The target was a winged helix-turn-helix transcriptional regulator from Flavobacteriaceae: MTKKSYCPVYQSLNTIGDKWSLIIIRDIIYHRKHHFNDFLSSKEKISKSTLSNRLKKLVENGIIMKVPDASHKQKNKYVLTLKGIELVPIIAELYLFSGSLDDVNMSLNDNRLVRAFIDDKTNFINISKKYLIEETEKVFEDYPELLIQQ

The starting binder was a nanobody, numbered sequentially along its chain: QVQLQESGGGTVQPGGSLKLSCSAAPESGTTIITTGWFRQAPGQEREFVAGINSKSGNTYYADSVKGRFTISRDNAMNAVYLQMNSVKAEDTAVYYCAALARLRSRGSYGLRYYWGQGTQVTVSS

Structure prediction before any mutation:
Amino acid sequence: MTKKSYCPVYQSLNTIGDKWSLIIIRDIIYHRKHHFNDFLSSKEKISKSTLSNRLKKLVENGIIMKVPDASHKQKNKYVLTLKGIELVPIIAELYLFSGSLDDVNMSLNDNRLVRAFIDDKTNFINISKKYLIEETEKVFEDYPELLIQQ
Amino acid sequence: QVQLQESGGGTVQPGGSLKLSCSAAPESGTTIITTGWFRQAPGQEREFVAGINSKSGNTYYADSVKGRFTISRDNAMNAVYLQMNSVKAEDTAVYYCAALARLRSRGSYGLRYYWGQGTQVTVSS
């Protein structure tokens, strides 16, 4: 039997305490990635086997959901659940924490995101959440059967 | 805290009809956006029955109920109905409604998932 800590931080880390899981969540939130091959294109170069495993884990944990893609019948589209959208503040804090690290190289897009969080963190988080919530609402417009997973 | 309330369950003879309803309490300030009906027979996994989107009016049905069940919405009553016609023994189950709904006062933070407690439908002679 695996011994389990009752610490809330530890329990959260069982769900999201893996860098690849957090990178996938970042990519959905801030890079508009939704398909398997989109995630493979990340600069961090996640392997196919790791990506498949982490997407499965995130689905099983109710952080993301698989939806049919009307544009690509044979591809799964991955979208954050309402539970998964609650990770937006955590990803924002990771961006802000990077300002405490020495010699961090950032893309032009990442520099823009860090600046947005510095300038008005609460507002930028709220805008991000609103957009993602509207996307999730649209999923359930077309696929009410997916409520079974919620 | 908002809860969905199912009603209308009971016993019905094969070939008969029954109407289920799903609503949020009026004082909740909740607007139902999308509703799904689900059912679970003893020893079976929960399955999708029917769904409706309030804005578009689009309806969706499982193959097993198509042509026999009709889902509808009354926006004034903030309620969703499942009309069950030509019922069969295999329709015996606990029926649950689930919804994506918005609290009127919360804007982007008000969108939540809600489940009802379930209502029993028994089809027997």
């Amino acid at each position: 039997m695996t011994k389990k800590s009752y610490c809330p931080v530890y329990q959260s880390l069982n769900t999201i305490g893996d860098k690849w899981s957090l990178i996938i969540i970042r990519d959905i939130i801030y890079h508009r990635k939704h398909h398997f091959n989109d995630f493979l294109s990340s600069k961090e170069k996640i392997s196919k086997s790791t990506l498949s495993n982490r997407l499965k884990k995130l689905v099983e944990n109710g952080i993301i959901m698989k939806v049919p893609d009307a544009s690509h019948k044979q591809k799964n589209k991955y979208v954050l659940t309402l539970k998964g959208i609650e990770l937006v503040p955590i990803i924002a804090e990771l961006y802000l924490f990077s300002g405490s690290l020495d010699d961090v190289n950032m893309s032009l897009n990442d520099n823009r995101l860090v600046r947005a969080f510095i300038d008005d963190k609460t507002n930028f988080i709220n805008i991000s959440k609103k957009y993602l919530i509207e996307e999730t609402e649209k999923v359930f417009e077309d696929y009410p059967e997916l409520l079974i997973q919620q | 805290q908002v809860q969905l309330q199912e009603s209308g369950g009971g016993t019905v003879q094969p070939g008969g009809s029954l109407k289920l309803s799903c609503s949020a309490a009026p004082e909740s300030g909740t607007t139902i956006i999308t509703t799904g009906w689900f059912r679970q027979a003893p020893g079976q996994e929960r399955e999708f029955v029917a769904g409706i989107n309030s804005k578009s009016g689009n309806t969706y049905y499982a193959d097993s109920v198509k042509g026999r069940f009709t889902i509808s919405r009354d926006n004034a009553m903030n309620a969703v109905y499942l009309q069950m016609n030509s019922v069969k023994a295999e329709d015996t189950a606990v029926y649950y409604c689930a919804a994506l709904a918005r609290l009127r006062s919360r804007g982007s933070y008000g969108l939540r998932y809600y489940w009802g407690q379930g209502t029993q439908v028994t089809v027997s002679s």

The site was largely helical. It combined the target's acidic Glu137, Glu141, Asp142 and Glu145 with its nonpolar Leu82, Ile133, Phe140, Pro144, Leu147 and Ile148. All structures and outcomes here were computed rather than measured, so every statement about binding is a prediction from a modeled interface.

The first mutant carried Tyr109→Thr in the binder's CDR3. The tyrosine had hydrogen-bonded to the target's Asn126 and rested against Lys129. Predicted binding was stronger, and the mutant became the running best. Threonine gave up those contacts and lay against the target's Ile133, while the binder's Ser108 left Lys130. A compact side chain may have let the loop settle more comfortably against the helix.

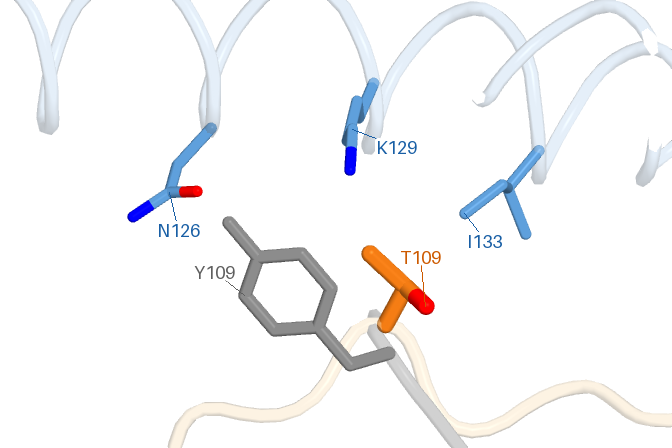
Tyr109→Thr is shown beside target Asn126, Lys129 and Ile133, with the old side chain gray, the new one orange and target residues blue. Only one of the repeated predictions is pictured each time, with dashes for its possible hydrogen bonds; the discussion ignores those that don't recur across predictions.

Arg102→Asn, also in CDR3, replaced a residue that formed a salt bridge with the target's Glu137. Predicted affinity fell sharply. Asparagine made no lasting contact, and the binder's Leu100 also lost touch with Glu137. A short, neutral side chain presumably could supply neither the reach nor the charge of arginine.

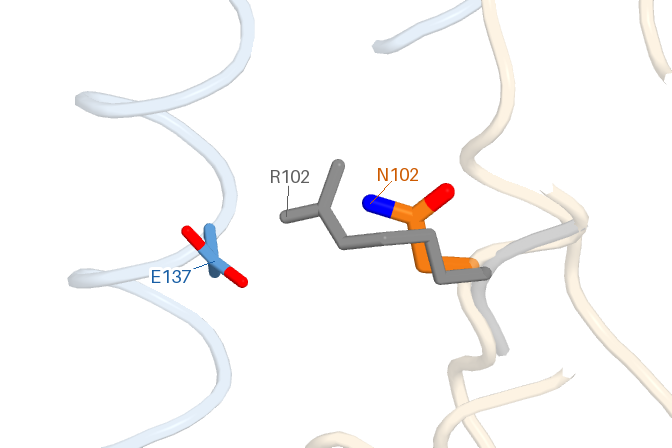
Arg102→Asn is shown with target Glu137.

In CDR2, Asn53→Lys changed a residue lying against the target's Glu141. This mutant ranked far lower. Its binding arrangement could not be modeled reliably, so no new contacts could be assigned. Lysine might seem a natural partner for glutamate, but the position may have lacked room for it.

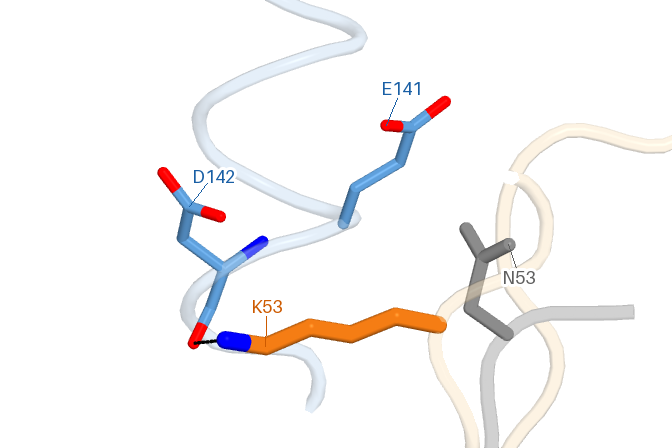
Asn53→Lys is shown with target Glu141 and Asp142.

Tyr60→Asp altered another CDR2 residue, which hydrogen-bonded to the target's backbone at Glu141 and leaned on Asp142 and Pro144. Predicted binding was weaker. Aspartate lost these contacts and placed a negative charge near the target's Glu145, probably adding repulsion to the loss of the ring.

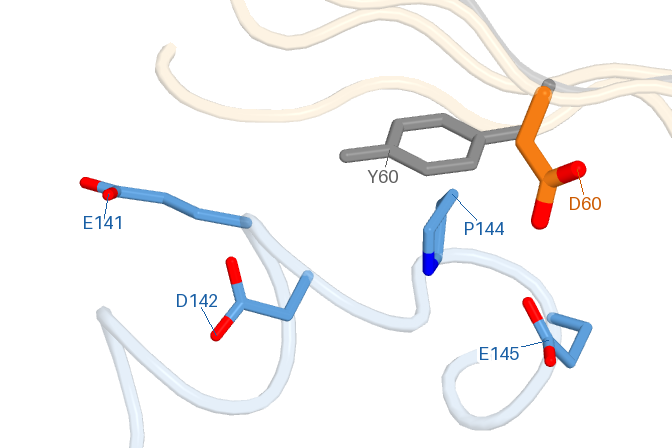
Tyr60→Asp is shown with target Glu141, Asp142, Pro144 and Glu145.

Thr109→Ile exchanged the threonine beside the target's Ile133 for a larger, wholly nonpolar residue. The substitution was predicted to be harmful. Isoleucine touched both Lys130 and Ile133 of the target, but the binder's Tyr113 lost its hydrogen bond to the Leu82 backbone, and its Leu100 left Glu137. Since tyrosine had also ranked below threonine, extra bulk here may have displaced the loop.

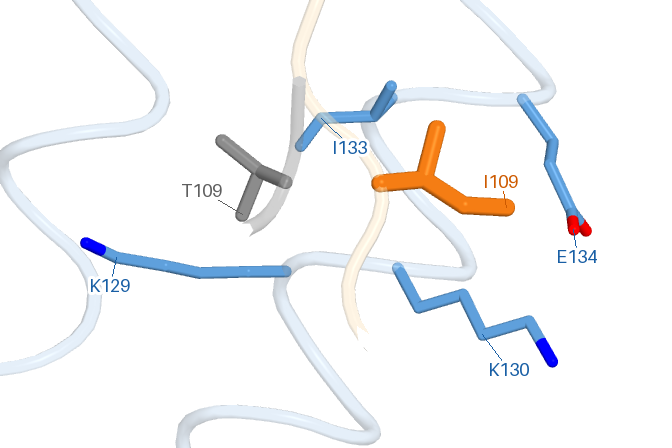
Thr109→Ile is shown with target Lys129, Lys130, Ile133 and Glu134.

Tyr113→Leu replaced a well-connected CDR3 residue. The tyrosine touched the target's Leu82, Phe140, Leu147 and Gln150, and hydrogen-bonded to Gln150 and the Leu82 backbone. Predicted affinity rose, making this the running best. Leucine kept only the contacts with Leu147 and Gln150, and the binder's Phe38 lost some of its own. However, the binder's Leu100 now reached Leu147, and its Asn53 gained a hydrogen bond to the Glu141 backbone. Removing the ring apparently let neighboring residues fit better.

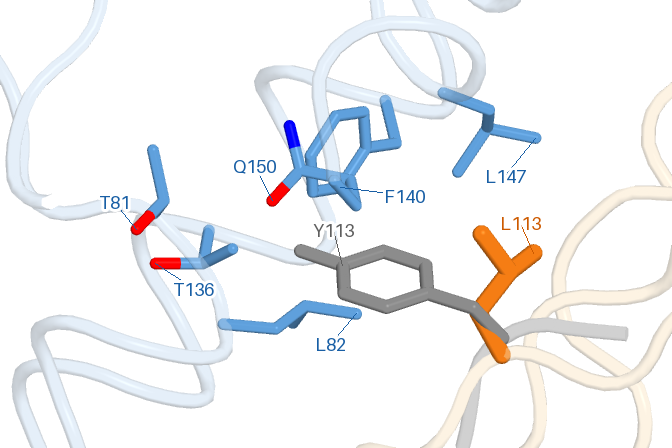
Tyr113→Leu is shown with target Leu82, Phe140, Leu147 and Gln150.

The next mutant combined Ser108→Leu and Gly110→Ser in CDR3, where the old residues only grazed the target's Asn126 and Ile133, respectively. It ranked higher, and both substitutions entered the running best. Leu108 lay against the target's Thr122 and Ile125, and Ser110 hydrogen-bonded to Glu86. Between them, the backbone of Thr109 gained hydrogen bonds to the target's Asn126 and Lys129. Added nonpolar burial and better polar pairing could both have helped, but neither substitution was tested alone.

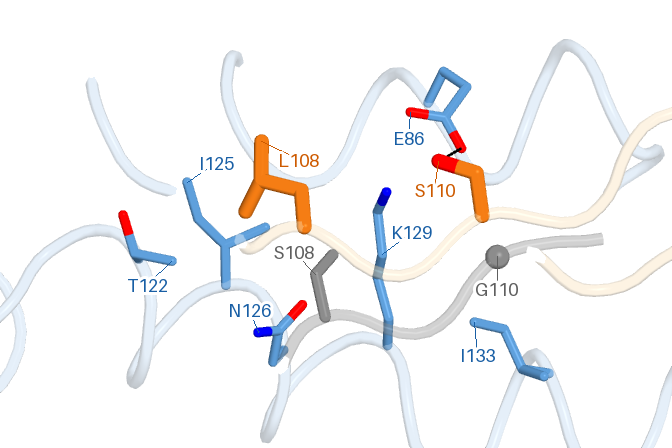
Ser108→Leu and Gly110→Ser are shown with target Glu86, Thr122, Ile125, Asn126, Lys129 and Ile133.

Leu100→Met changed the CDR3 residue now nestled among the target's Leu82, Phe140 and Leu147. The mutant ranked worse. Methionine touched the same residues, but farther along the loop Leu108 left the target's Thr122 and Ile125, and the Gly107 backbone lost a hydrogen bond to Asn126. Leucine's branched shape may have positioned the loop better.

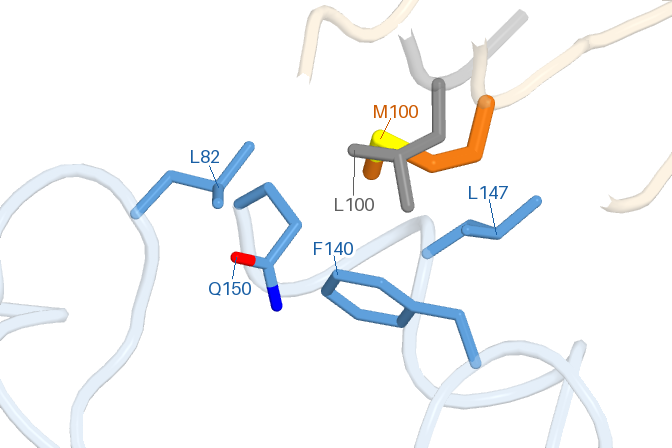
Leu100→Met is shown with target Leu82, Phe140, Leu147 and Gln150.

In CDR1, Ile33→Lys placed a positive charge where isoleucine had touched the target's Glu137 and Glu141. Predicted binding was essentially unchanged, and the running best kept isoleucine. Lysine formed a salt bridge with Glu137 but no longer touched Glu141, and the binder's Leu113 left Gln150. The new charge pair may only have repaid those losses and the cost of shedding water.

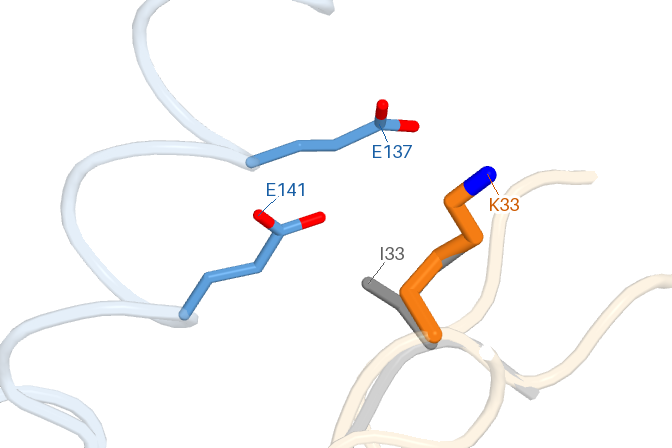
Ile33→Lys is shown with target Glu137 and Glu141.

Ser28→Pro altered a CDR1 residue that had no regular contact with the target. It was predicted to be harmless, though not helpful, and was not retained. Proline also stayed clear of the target, suggesting that this part of the loop mattered little to the interface.

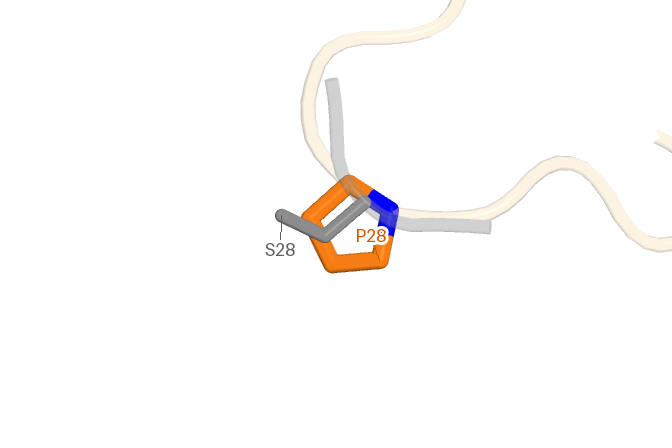
Ser28→Pro is shown with no target residue near enough to be drawn.

Thr34→Val swapped a hydroxyl for a methyl group on a CDR1 residue touching the target's Phe140. Predicted affinity held about level, and threonine stayed. Valine touched Glu141 instead, while the binder's Asn53 lost its hydrogen bond to that residue's backbone. The similarly shaped side chains seemed to offer an even trade.

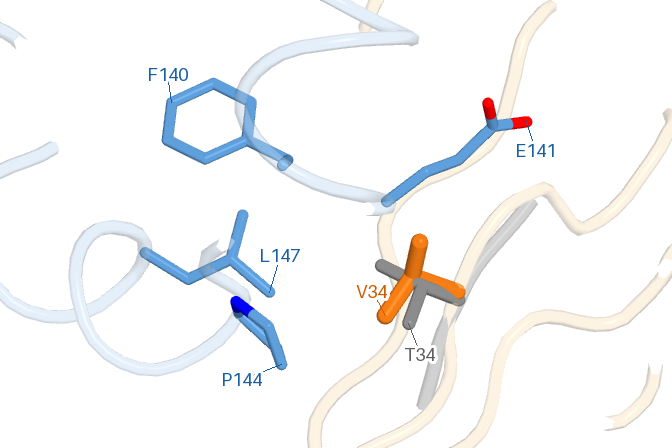
Thr34→Val is shown with target Phe140, Glu141, Pro144 and Leu147.

Another mutant paired Ile33→Lys, beside the target's Glu137 and Glu141, with Leu113→Tyr, beside Leu147 and Gln150. Predicted binding was much weaker. Lys33 touched Glu137 without a salt bridge, and Tyr113 touched Leu82 and Gln150. The binder's Leu100 lost both Leu82 and Leu147, and its Gly107 lost the hydrogen bond to Asn126. Because Lys33 alone had been neutral, the tyrosine was the likelier cause, perhaps by crowding Leu100, although the substitutions may have interacted.

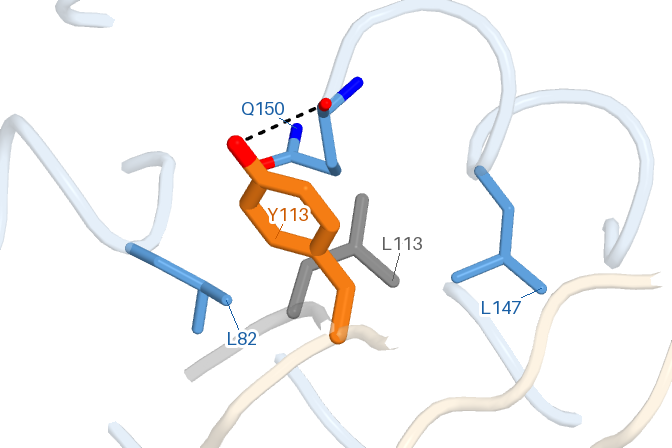
Leu113→Tyr is shown with target Leu82, Leu147 and Gln150.

Arg112→Pro changed a CDR3 residue that only brushed the target's Leu82. The mutant ranked far worse. Proline made no persistent contact, the binder's Leu100 left Leu82, and its Asn53 and Gly107 lost hydrogen bonds to the target. Proline restricts the backbone and lacks an amide hydrogen, so it probably distorted the loop.

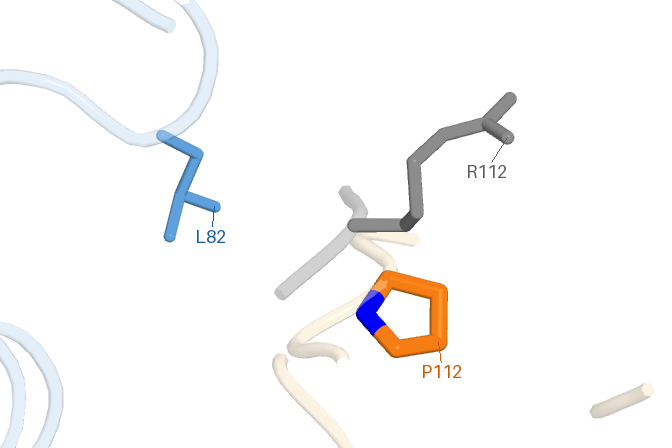
Arg112→Pro is shown with target Leu82.

Ile33→His and Leu100→Phe were then introduced together. The isoleucine had touched the target's Glu137 and Glu141, and the leucine its Leu82, Phe140 and Leu147. Predicted affinity fell. Both new residues kept those partners, and Phe100 added Thr136 and Glu137, but the binder's Leu111 left Glu137 and its Asn53 lost the hydrogen bond to Glu141. The larger ring may have crowded its neighbors, though histidine could equally have contributed.

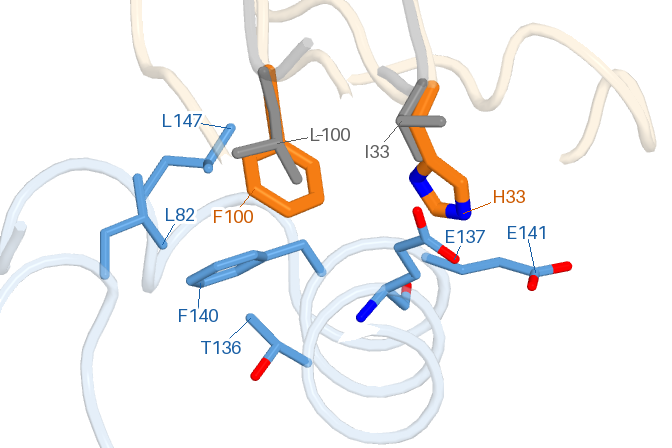
Leu100→Phe and Ile33→His are shown with target Leu82, Thr136, Glu137, Phe140, Glu141 and Leu147.

Gly51→Met added a side chain in CDR2, where glycine had scarcely reached the target's Pro144. The mutant ranked about the same and was not kept. Methionine rested against Pro144, and the binder's Phe38 gained Leu147, but its Arg46 and Phe48 lost contact with Ile148 and Glu145, respectively. The gains and losses appeared to cancel.

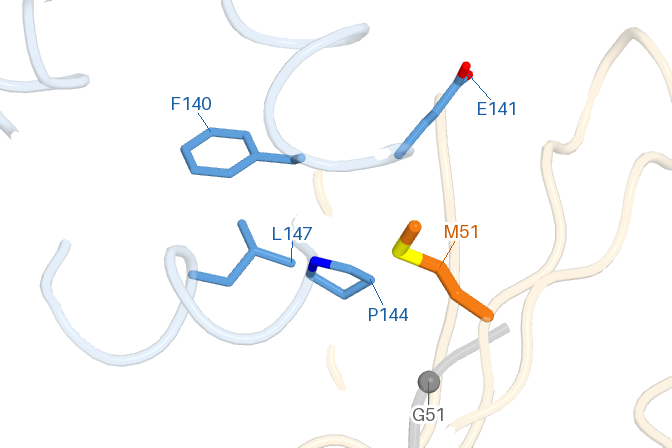
Gly51→Met is shown with target Phe140, Glu141, Pro144 and Leu147.

The best design overall carried Ser108→Leu, Tyr109→Thr, Gly110→Ser and Tyr113→Leu, all in CDR3. It ranked far higher than the starting nanobody, and its interface was modeled with confidence.

Its sequence was: QVQLQESGGGTVQPGGSLKLSCSAAPESGTTIITTGWFRQAPGQEREFVAGINSKSGNTYYADSVKGRFTISRDNAMNAVYLQMNSVKAEDTAVYYCAALARLRSRGLTSLRLYWGQGTQVTVSS

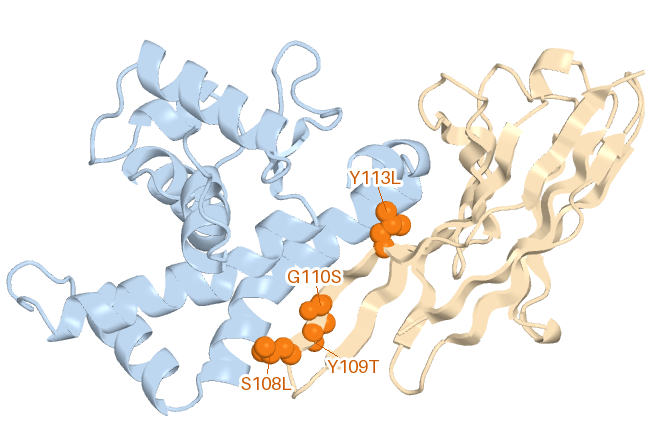
The whole final complex is shown with the target pale blue, the binder pale orange and the side chains that differ from the start as orange spheres.

Against this target, the predictions favored leucines at binder positions 100 and 113 to cover the nonpolar patch around the target's Leu82, Phe140 and Leu147. They favored a small threonine at 109 against Ile133, flanked by the jointly tested Leu108 and Ser110, which offered a nonpolar side chain to Thr122 and Ile125 and a hydroxyl to Glu86. Along the target's acidic stretch, they favored keeping the binder's Arg102 for its salt bridge with Glu137, and its Asn53 and Tyr60 for hydrogen bonds to the Glu141 backbone. Binder positions 28, 33, 34 and 51 tolerated the single substitutions tried, without predicted gain.

The predictions disfavored bulk at binder positions 109 and 113, methionine at 100, proline at 112, a negative charge at 60 and a short, neutral residue at 102. An acidic surface did not make lysine helpful at 33 or acceptable at 53. Throughout, a side chain's own contacts were a poor guide unless the effects on its neighbors were also considered.